# Reshaping a nanobody against a DUF6664 protein

The target is a DUF6664 domain-containing protein from Eubacteriales, possibly a single domain of it. The site is a largely helical surface that mixes charged, aromatic and aliphatic side chains.

Target sequence: MKNDLFTDLPQRIEGNYPKLENEMLLELRKKDKDYEQIHEQFYTMEEQYPFIMEVIEGKGPVALTEEEHAILREYLALYRKMDTKEHIHIYFRGHTDALAYLKKTGMV

The starting binder is a nanobody (VHH): QVQLQESGGGLVQAGGSLRLSCAASGRTEFVDAMGWFRQAPGKEREFVAAIRLYGRLSKYVDSVKGRFTISRDNSKNTVYLEMNSLKPEDTAVYYCGAAHRMRFGGSNAEHYVYWGQGTQVTVSS

Co-folded model of the target and the binder:
Amino acid sequence: MKNDLFTDLPQRIEGNYPKLENEMLLELRKKDKDYEQIHEQFYTMEEQYPFIMEVIEGKGPVALTEEEHAILREYLALYRKMDTKEHIHIYFRGHTDALAYLKKTGMV
Amino acid sequence: QVQLQESGGGLVQAGGSLRLSCAASGRTEFVDAMGWFRQAPGKEREFVAAIRLYGRLSKYVDSVKGRFTISRDNSKNTVYLEMNSLKPEDTAVYYCGAAHRMRFGGSNAEHYVYWGQGTQVTVSS
């Protein structure tokens, strides 16, 4: 019985993960100014260049000019930068949360 | 934690109009998108419309294009669904969802982490 919380922890995380992820990413957005700037640039590009969403979610083929292709690559580079910061933050939180959990249960 | 509260549902004749509202409260400062989904009895929840809270990019399911308009008031954290030319097949419980990260689209319910309790829309013949 002493380790029941630990043995079912994966199921508890899976059942609550969207909310947990939301809180972790909100934390990142509050503390990382560079992340927020990239986030704002990303959505600003979507508004400035409607062809981006036509390519991704539109119904027909979209022919891109050389300039539009370069813009799309910049847009995807912003996506990747945000994604990397998010993954690093979540990965680190997994380690610190696990340690805090073990300390609370008396296992370390 | 974000709380969502829908309003504006009701009974309306076919061809009529309704305006739904969804007010967000709580930790709303980093919500990226809000959307409307609907569920008729015996059916799965269906995407209706979504809007980004940065810019004015919006997306609709084909069956409501030209009839429904989603809009927002970021100063109040409120999203609206203006429903015109209503049909009996629009009858459903309408749910408002919110997402903290929405890279593309907004039509996938799995990406919405906060939900309201729903508001009934009934369109009679």
């Amino acid at each position: 019985m002493k380790n029941d919380l630990f043995t079912d922890l994966p199921q508890r995380i899976e059942g609550n993960y969207p909310k947990l992820e939301n809180e972790m990413l909100l934390e990142l957005r509050k503390k990382d100014k560079d992340y927020e700037q990239i986030h704002e640039q990303f959505y600003t590009m979507e508004e400035q260049y409607p062809f981006i969403m036509e390519v991704i979610e539109g119904k027909g083929p979209v022919a891109l000019t050389e300039e539009e292709h370069a813009i799309l690559r910049e847009y995807l580079a912003l996506y990747r930068k945000m994604d990397t910061k998010e993954h690093i933050h979540i990965y680190f939180r997994g380690h610190t949360d696990a340690l805090a959990y073990l300390k609370k249960t008396g296992m370390v | 934690q974000v709380q969502l509260q829908e309003s504006g549902g009701g009974l309306v004749q076919a061809g009529g109009s309704l305006r739904l509202s969804c007010a967000a409260s709580g930790r709303t400062e980093f919500v990226d998108a809000m959307g409307w989904f609907r569920q008729a009895p015996g059916k799965e929840r269906e995407f209706v419309a979504a809007i980004r809270l940065y810019g004015r990019l919006s997306k609709y399911v084909d069956s409501v294009k030209g009839r429904f308009t989603i809009s927002r008031d970021n100063s109040k954290n409120t999203v609206y669904l203006e429903m015109n030319s209503l049909k009996p097949e629009d009858t459903a419980v309408y749910y408002c969802g919110a997402a903290h990260r929405m890279r593309f689209g907004g039509s996938n319910a799995e990406h919405y982490v906060y939900w309201g309790q729903g508001t009934q829309v009934t369109v009679s013949s």

Both chains are numbered sequentially, with no antibody numbering scheme. All structures are models, and their effects on binding are predicted rather than measured. Each candidate adds swaps to the running best, initially the starting binder.

## Candidate 1

Q: What consequence do R27M, F30V and R103Y have for predicted binding?

A: It becomes weaker. Beforehand, in CDR1, Arg27 sits near the target's like-charged Lys30, and Phe30 rests on target Leu26, Arg29, Lys30 and Glu36. Arg103, in CDR3, lies against target Phe42, Tyr79 and Met82 and forms a salt bridge with Glu86. The candidate has no reliable modelled pose, and no swap can be singled out.

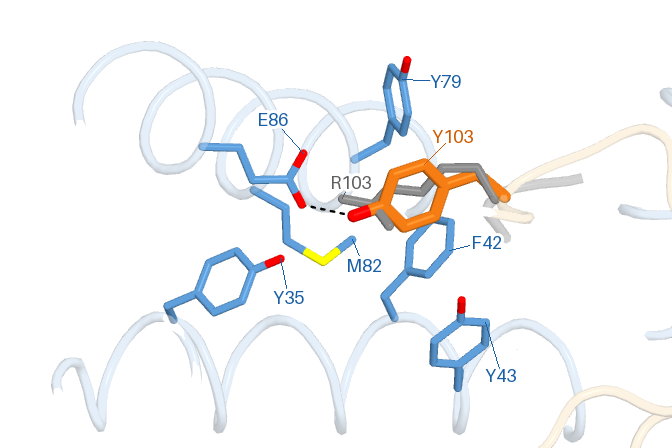
R103Y near target Phe42, Tyr79 and Glu86, with the old side chain gray, the new one orange and target residues blue. These views use one predicted model apiece and draw its polar contacts as dashes; the text counts only contacts that most of the models share.

## Candidate 2

Q: In which direction do E29S and G55Y push predicted binding?

A: Sharply downward. Glu29 in CDR1 only grazes target Leu26 and Lys30, and Gly55 in CDR2 makes no lasting contact. A tyrosine ring might crowd CDR2, but the candidate cannot be placed with confidence, so the cause stays open.

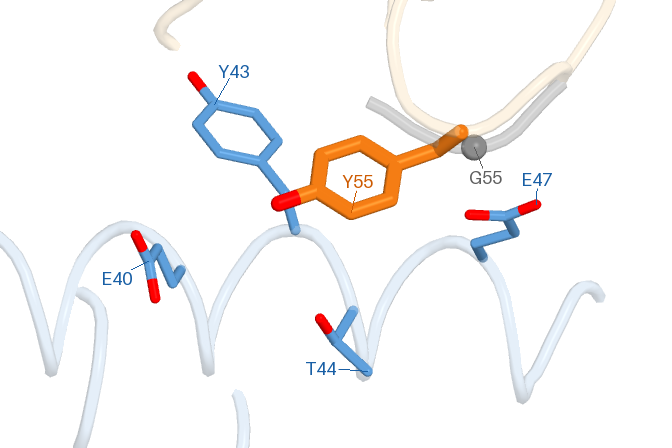
G55Y near target Glu40, Tyr43, Thr44 and Glu47.

## Candidate 3

Q: Going by the prediction, would you keep the F30G variant or drop it?

A: Drop it; binding suffers. Glycine removes the ring lying against the target's helix around Leu26 and Lys30, and no dependable pose emerges. That ring probably helps anchor the starting arrangement.

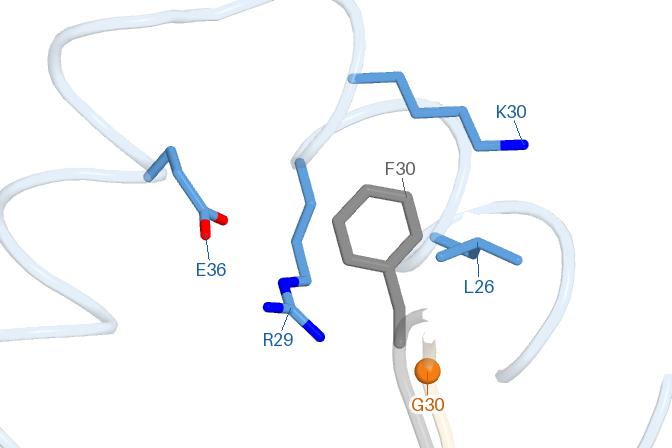
F30G beside target Leu26, Arg29, Lys30 and Glu36.

## Candidate 4

Q: Is H100Y expected to hurt binding?

A: No, predicted binding is essentially unchanged, and the swap is set aside. In CDR3, His100 touches target Asn22; tyrosine also reaches Leu26 and makes backbone hydrogen bonds with Asn22 and Arg29. However, binder Asp32 loses its salt bridge to target Arg29, and binder Arg103 leaves target Phe42. Gains and losses seem to cancel.

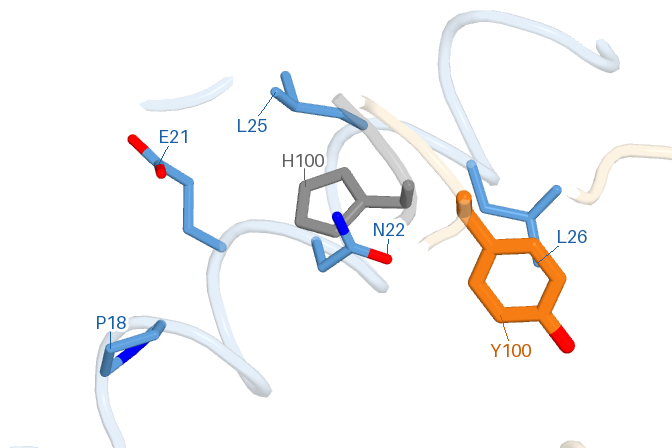
H100Y near target Glu21, Asn22, Leu25 and Leu26.

## Candidate 5

Q: Do F30Y, R103S and F104L raise, lower or preserve predicted binding?

A: They lower it greatly, leaving no trustworthy pose. Phe104 in CDR3 originally nestles against target Ile56, Tyr75 and Tyr79. Shrinking it, removing Arg103's charge and altering Phe30 disturbs several contact points at once, so their shares are unknown.

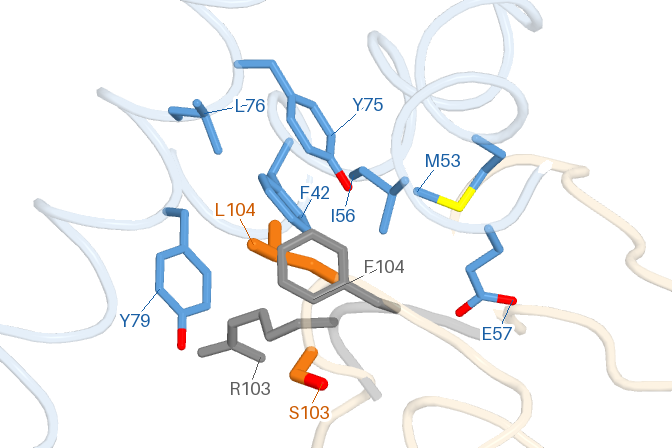
F104L and R103S near target Phe42, Ile56, Tyr75 and Tyr79.

## Candidate 6

Q: Following F30I, how does predicted binding compare with the running best?

A: It is far worse, and the pose is again uncertain. Isoleucine is hydrophobic but branched, so the starting arrangement may need the flat ring's shape around target Leu26 and Lys30. The contacts do not explain why it fares worse than glycine.

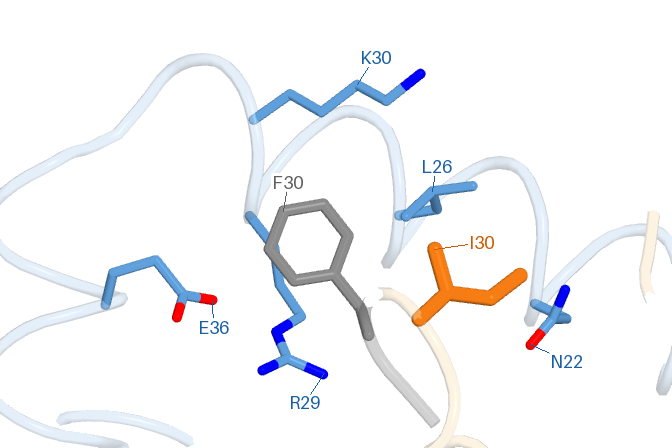
F30I, laid onto the earlier design's pose, beside target Leu26, Arg29 and Lys30.

## Candidate 7

Q: What does Y54G do to predicted binding?

A: Very little, so it is not adopted. CDR2 gives up Tyr54's packing against target Glu40 and Tyr43, while glycine makes a backbone hydrogen bond with Tyr43. The ring appears dispensable in this pose.

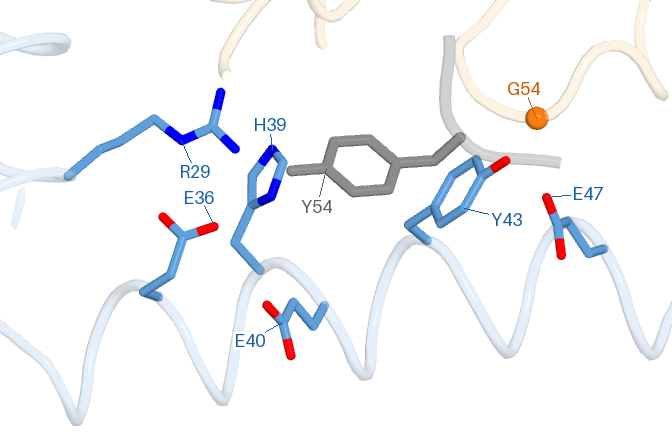
Y54G near target His39, Glu40 and Tyr43.

## Candidate 8

Q: Which way does R27G move predicted binding?

A: Upward, making this the running best. Arg27 places a positive charge near target Lys30, whereas glycine makes no persistent contact. Relief of repulsion is the likely benefit. R27M also removes that charge, but its companion swaps in candidate 1 could mask any gain.

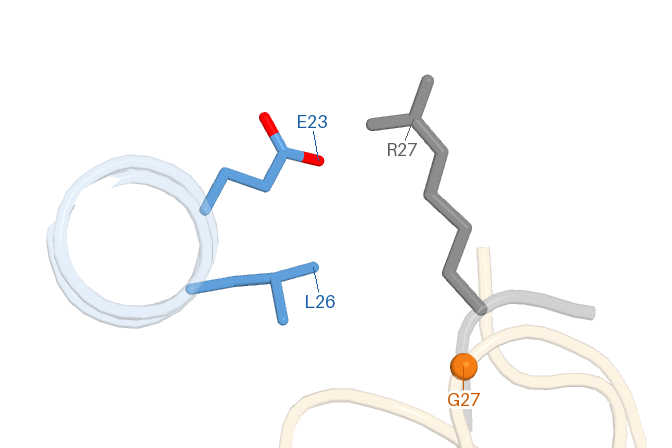
R27G near target Glu23 and Leu26.

## Candidate 9

Q: On predicted binding, is Y114L a swap to keep or drop?

A: Drop it; binding weakens. Tyr114, late in CDR3, now only brushes target Glu23, and leucine holds no contact. Binder His100 also loses a backbone hydrogen bond with target Asn22, and binder Val113 leaves target Lys19. Tyrosine may help position the loop.

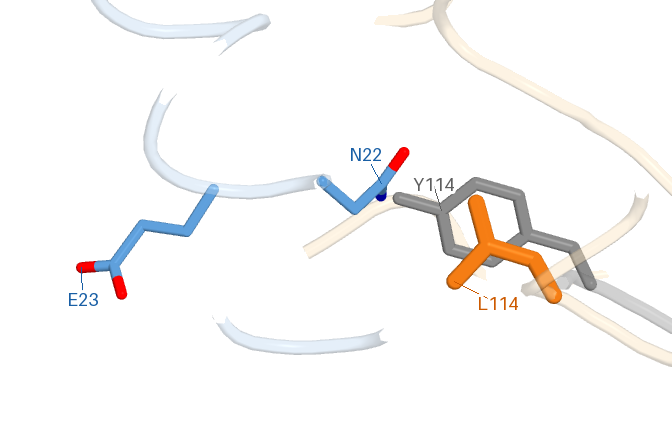
Y114L near target Asn22 and Glu23.

## Candidate 10

Q: Do M102L, F104L and G106L hurt predicted binding?

A: No, they help, and all three CDR3 swaps join the running best. Met102 offers a backbone hydrogen bond to target Tyr43; Leu102 instead settles among His39, Phe42, Tyr43, Tyr79 and Met82. Leu104 retains target Ile56 and Tyr79, leaves Met53 and adds Phe42, Tyr75 and Leu76. Leu106 makes a backbone hydrogen bond with target Glu57, where glycine had no regular contact.

The pose shifts: binder Phe30 loses its links to target Arg29 and Glu36, Asp32 loses its salt bridge, and binder Arg56 gains a backbone hydrogen bond with target Glu47. Leucines plausibly suit this largely hydrophobic patch, but the credit belongs to the set.

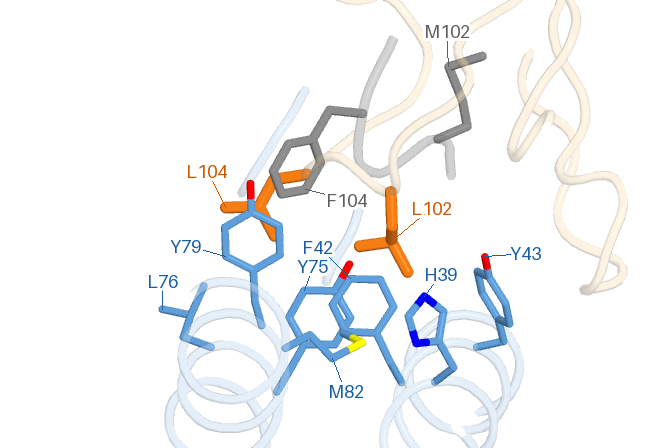
F104L and M102L among target His39, Phe42, Tyr43, Tyr75 and Tyr79.

## Candidate 11

Q: Is binding expected to rise, fall or hold with R101Q, L104E and Y114W?

A: It is predicted to fall steeply. Arg101 in CDR3 forms salt bridges with target Glu21, Asp83 and Glu86; glutamine manages a hydrogen bond to Glu86 and still touches Leu25. Glu104 merely skims the patch leucine filled, while Trp114 rests on target Asn22. Lost charge pairing and an acid facing hydrophobic residues are both plausible causes.

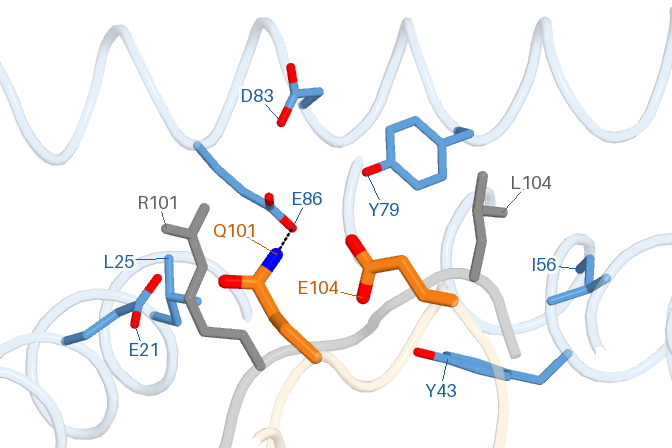
R101Q and L104E with target Glu21, Ile56, Tyr79, Asp83 and Glu86.

## Candidate 12

Q: With H100L and L102V, how does the modelled binder compare with the running best?

A: It is predicted to bind worse. Leu100 still touches target Asn22 but cannot supply histidine's hydrogen bond to Glu21. The shorter Val102 hardly reaches target Tyr43, and Leu104 loses target Phe42 and Leu76. Either swap could be responsible.

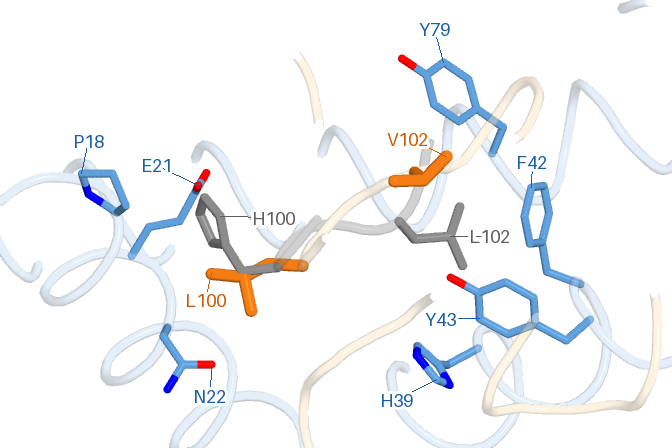
L102V and H100L near target Glu21, Asn22, Phe42 and Tyr43.

## Candidate 13

Q: What is the predicted consequence of L57Q and L102N?

A: Weaker binding. In CDR2, Gln57 keeps leucine's contact with target Met53 but loses Glu46. Asn102 hydrogen-bonds to target Tyr35 and touches Met82, giving up the aromatic packing. The polar amides seem poor substitutes, though neither is tested alone.

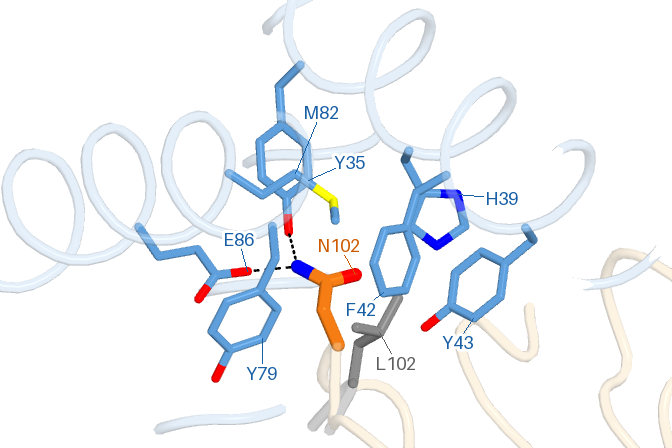
L102N among target Tyr35, Phe42, Tyr43 and Met82.

## Candidate 14

Q: Where do G55S and L57I push predicted binding?

A: A long way down. Ser55 only grazes target Glu47, and Ile57 keeps Glu46 but loses Met53. Target Glu47 loses its backbone hydrogen bond with binder Arg56, and target Glu21 trades binder His100 and Arg101 for Arg103. Isoleucine's branching may unsettle CDR2, but these changes do not clearly explain so large a drop.

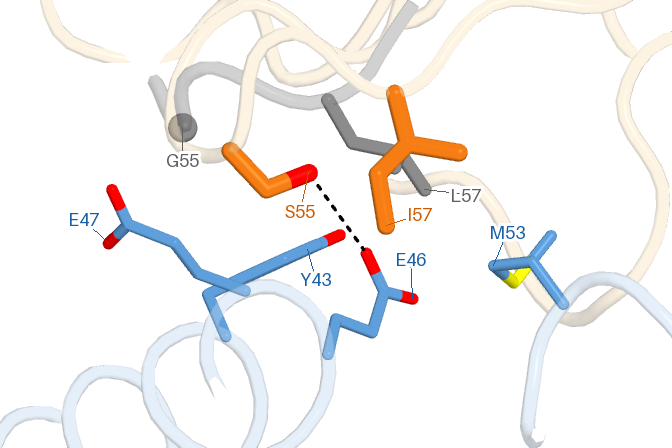
L57I and G55S beside target Tyr43, Glu46, Glu47 and Met53.

## Candidate 15

Q: Judging by predicted binding, would you keep R56Y with R103Y?

A: Either way; binding hardly shifts, and the running best stands. Tyr56 in CDR2 preserves the backbone hydrogen bond with target Glu47, which may not depend on arginine. Arg103 only brushes target Tyr79 here; Tyr103 hydrogen-bonds to target Glu21, which loses its bonds to binder His100 and Arg101. This looks like an even trade.

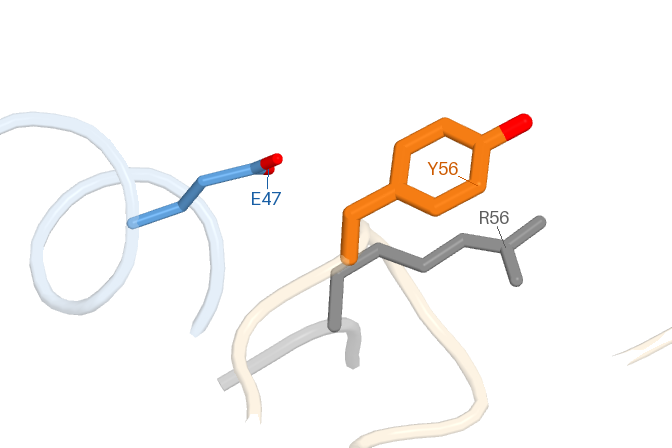
R56Y beside target Glu47.

## Candidate 16

Q: Are F30G and G55T expected to hurt binding?

A: No, predicted binding improves, and both enter the running best. Thr55 lies against target Tyr43 and Glu47, which glycine only skimmed. Gly30 largely gives up the ring's contacts with target Asn22 and Leu26. Binder Glu29 gains a backbone hydrogen bond with target Asn22, and Tyr54 bonds to target Arg29, although Leu102 leaves target His39 and Phe42.

F30G alone weakens predicted binding in candidate 3. The shifted pose may depend less on the ring, or Thr55 may outweigh its loss.

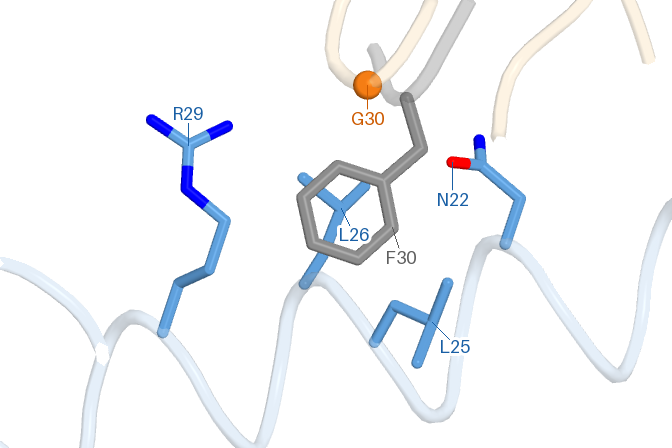
F30G near target Asn22, Leu25, Leu26 and Arg29.

## Candidate 17

Q: Does N108D raise, lower or preserve predicted binding?

A: It lowers it greatly. Asn108 in CDR3 lightly touches target Glu57, while aspartate keeps no contact, and binder Arg103 loses its hydrogen bond to target Tyr35. The new negative charge is probably unwelcome near Glu57.

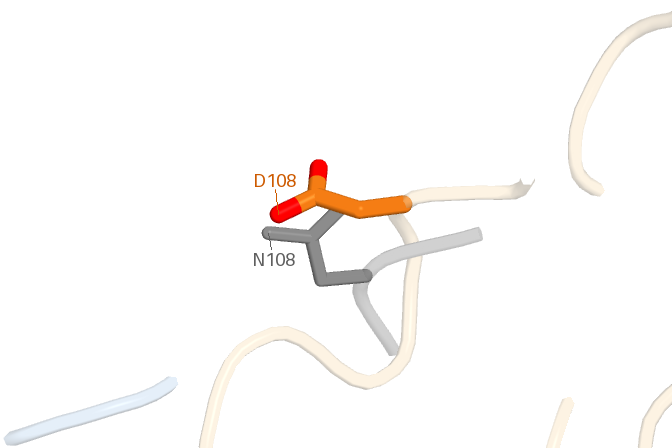
N108D, with no target residue close enough to be drawn.

## Candidate 18

Q: After Y54F, G105S and S107V, how does predicted binding compare with the running best?

A: It is much worse. Phe54 lacks the hydroxyl and loses target Arg29 and His39, keeping Tyr43. In CDR3, Ser105 gains a hydrogen bond to target Glu57, while Val107 loses serine's side-chain bond to it but keeps the backbone one. Binder Leu104 also leaves target Phe42. The lost hydroxyls may matter in this pose, but no swap is isolated.

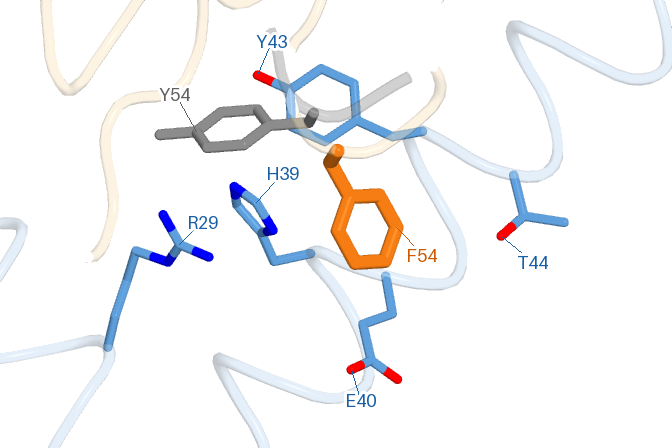
Y54F near target Arg29, His39 and Tyr43.

## What this target wants

The overall best is candidate 16, carrying R27G, F30G, G55T, M102L, F104L and G106L. It is predicted to bind far better than the starting binder, with a confidently modelled interface.

Final sequence: QVQLQESGGGLVQAGGSLRLSCAASGGTEGVDAMGWFRQAPGKEREFVAAIRLYTRLSKYVDSVKGRFTISRDNSKNTVYLEMNSLKPEDTAVYYCGAAHRLRLGLSNAEHYVYWGQGTQVTVSS

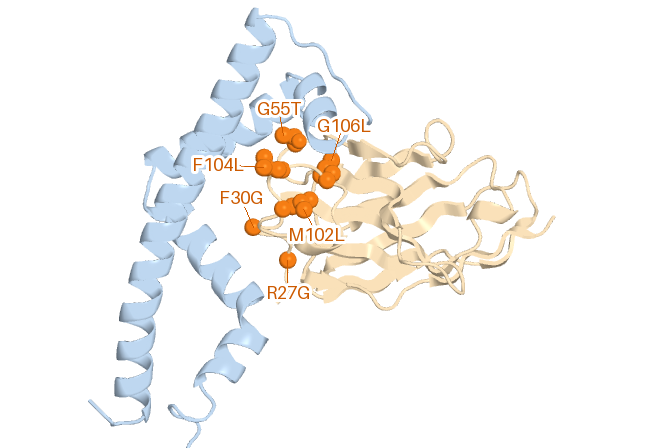
The final complex, with the target pale blue, the binder pale orange and side chains that differ from the start as orange spheres.

In CDR3, the predictions favor a positive charge at Arg101, facing target Glu21, Asp83 and Glu86, and a hydrophobic Leu104 against target Phe42, Ile56, Tyr75 and Tyr79. Leu106 and the small, polar Ser107 hold target Glu57, while His100 and Tyr114 meet the helix around target Pro18. Arg103 also pairs with target Glu86, though tyrosine is tolerated in one background. Leucine is favored at 102, despite not being a prominent final contact.

In CDR2, they favor Tyr54's hydrogen bond to target Arg29, and compact packing by Thr55 and Leu57 along target Tyr43, Glu46 and Glu47. Arg52 forms a salt bridge with target Glu46 but is never varied.

The predictions argue against arginine at binder position 27, aspartate at 108 and leucine at 114. Less certainly, since they come with other swaps, they disfavor an acid at 104 and polar side chains at 57 or 102. Binder position 30 depends on context: the starting pose favors phenylalanine, while the later design accommodates glycine alongside Thr55.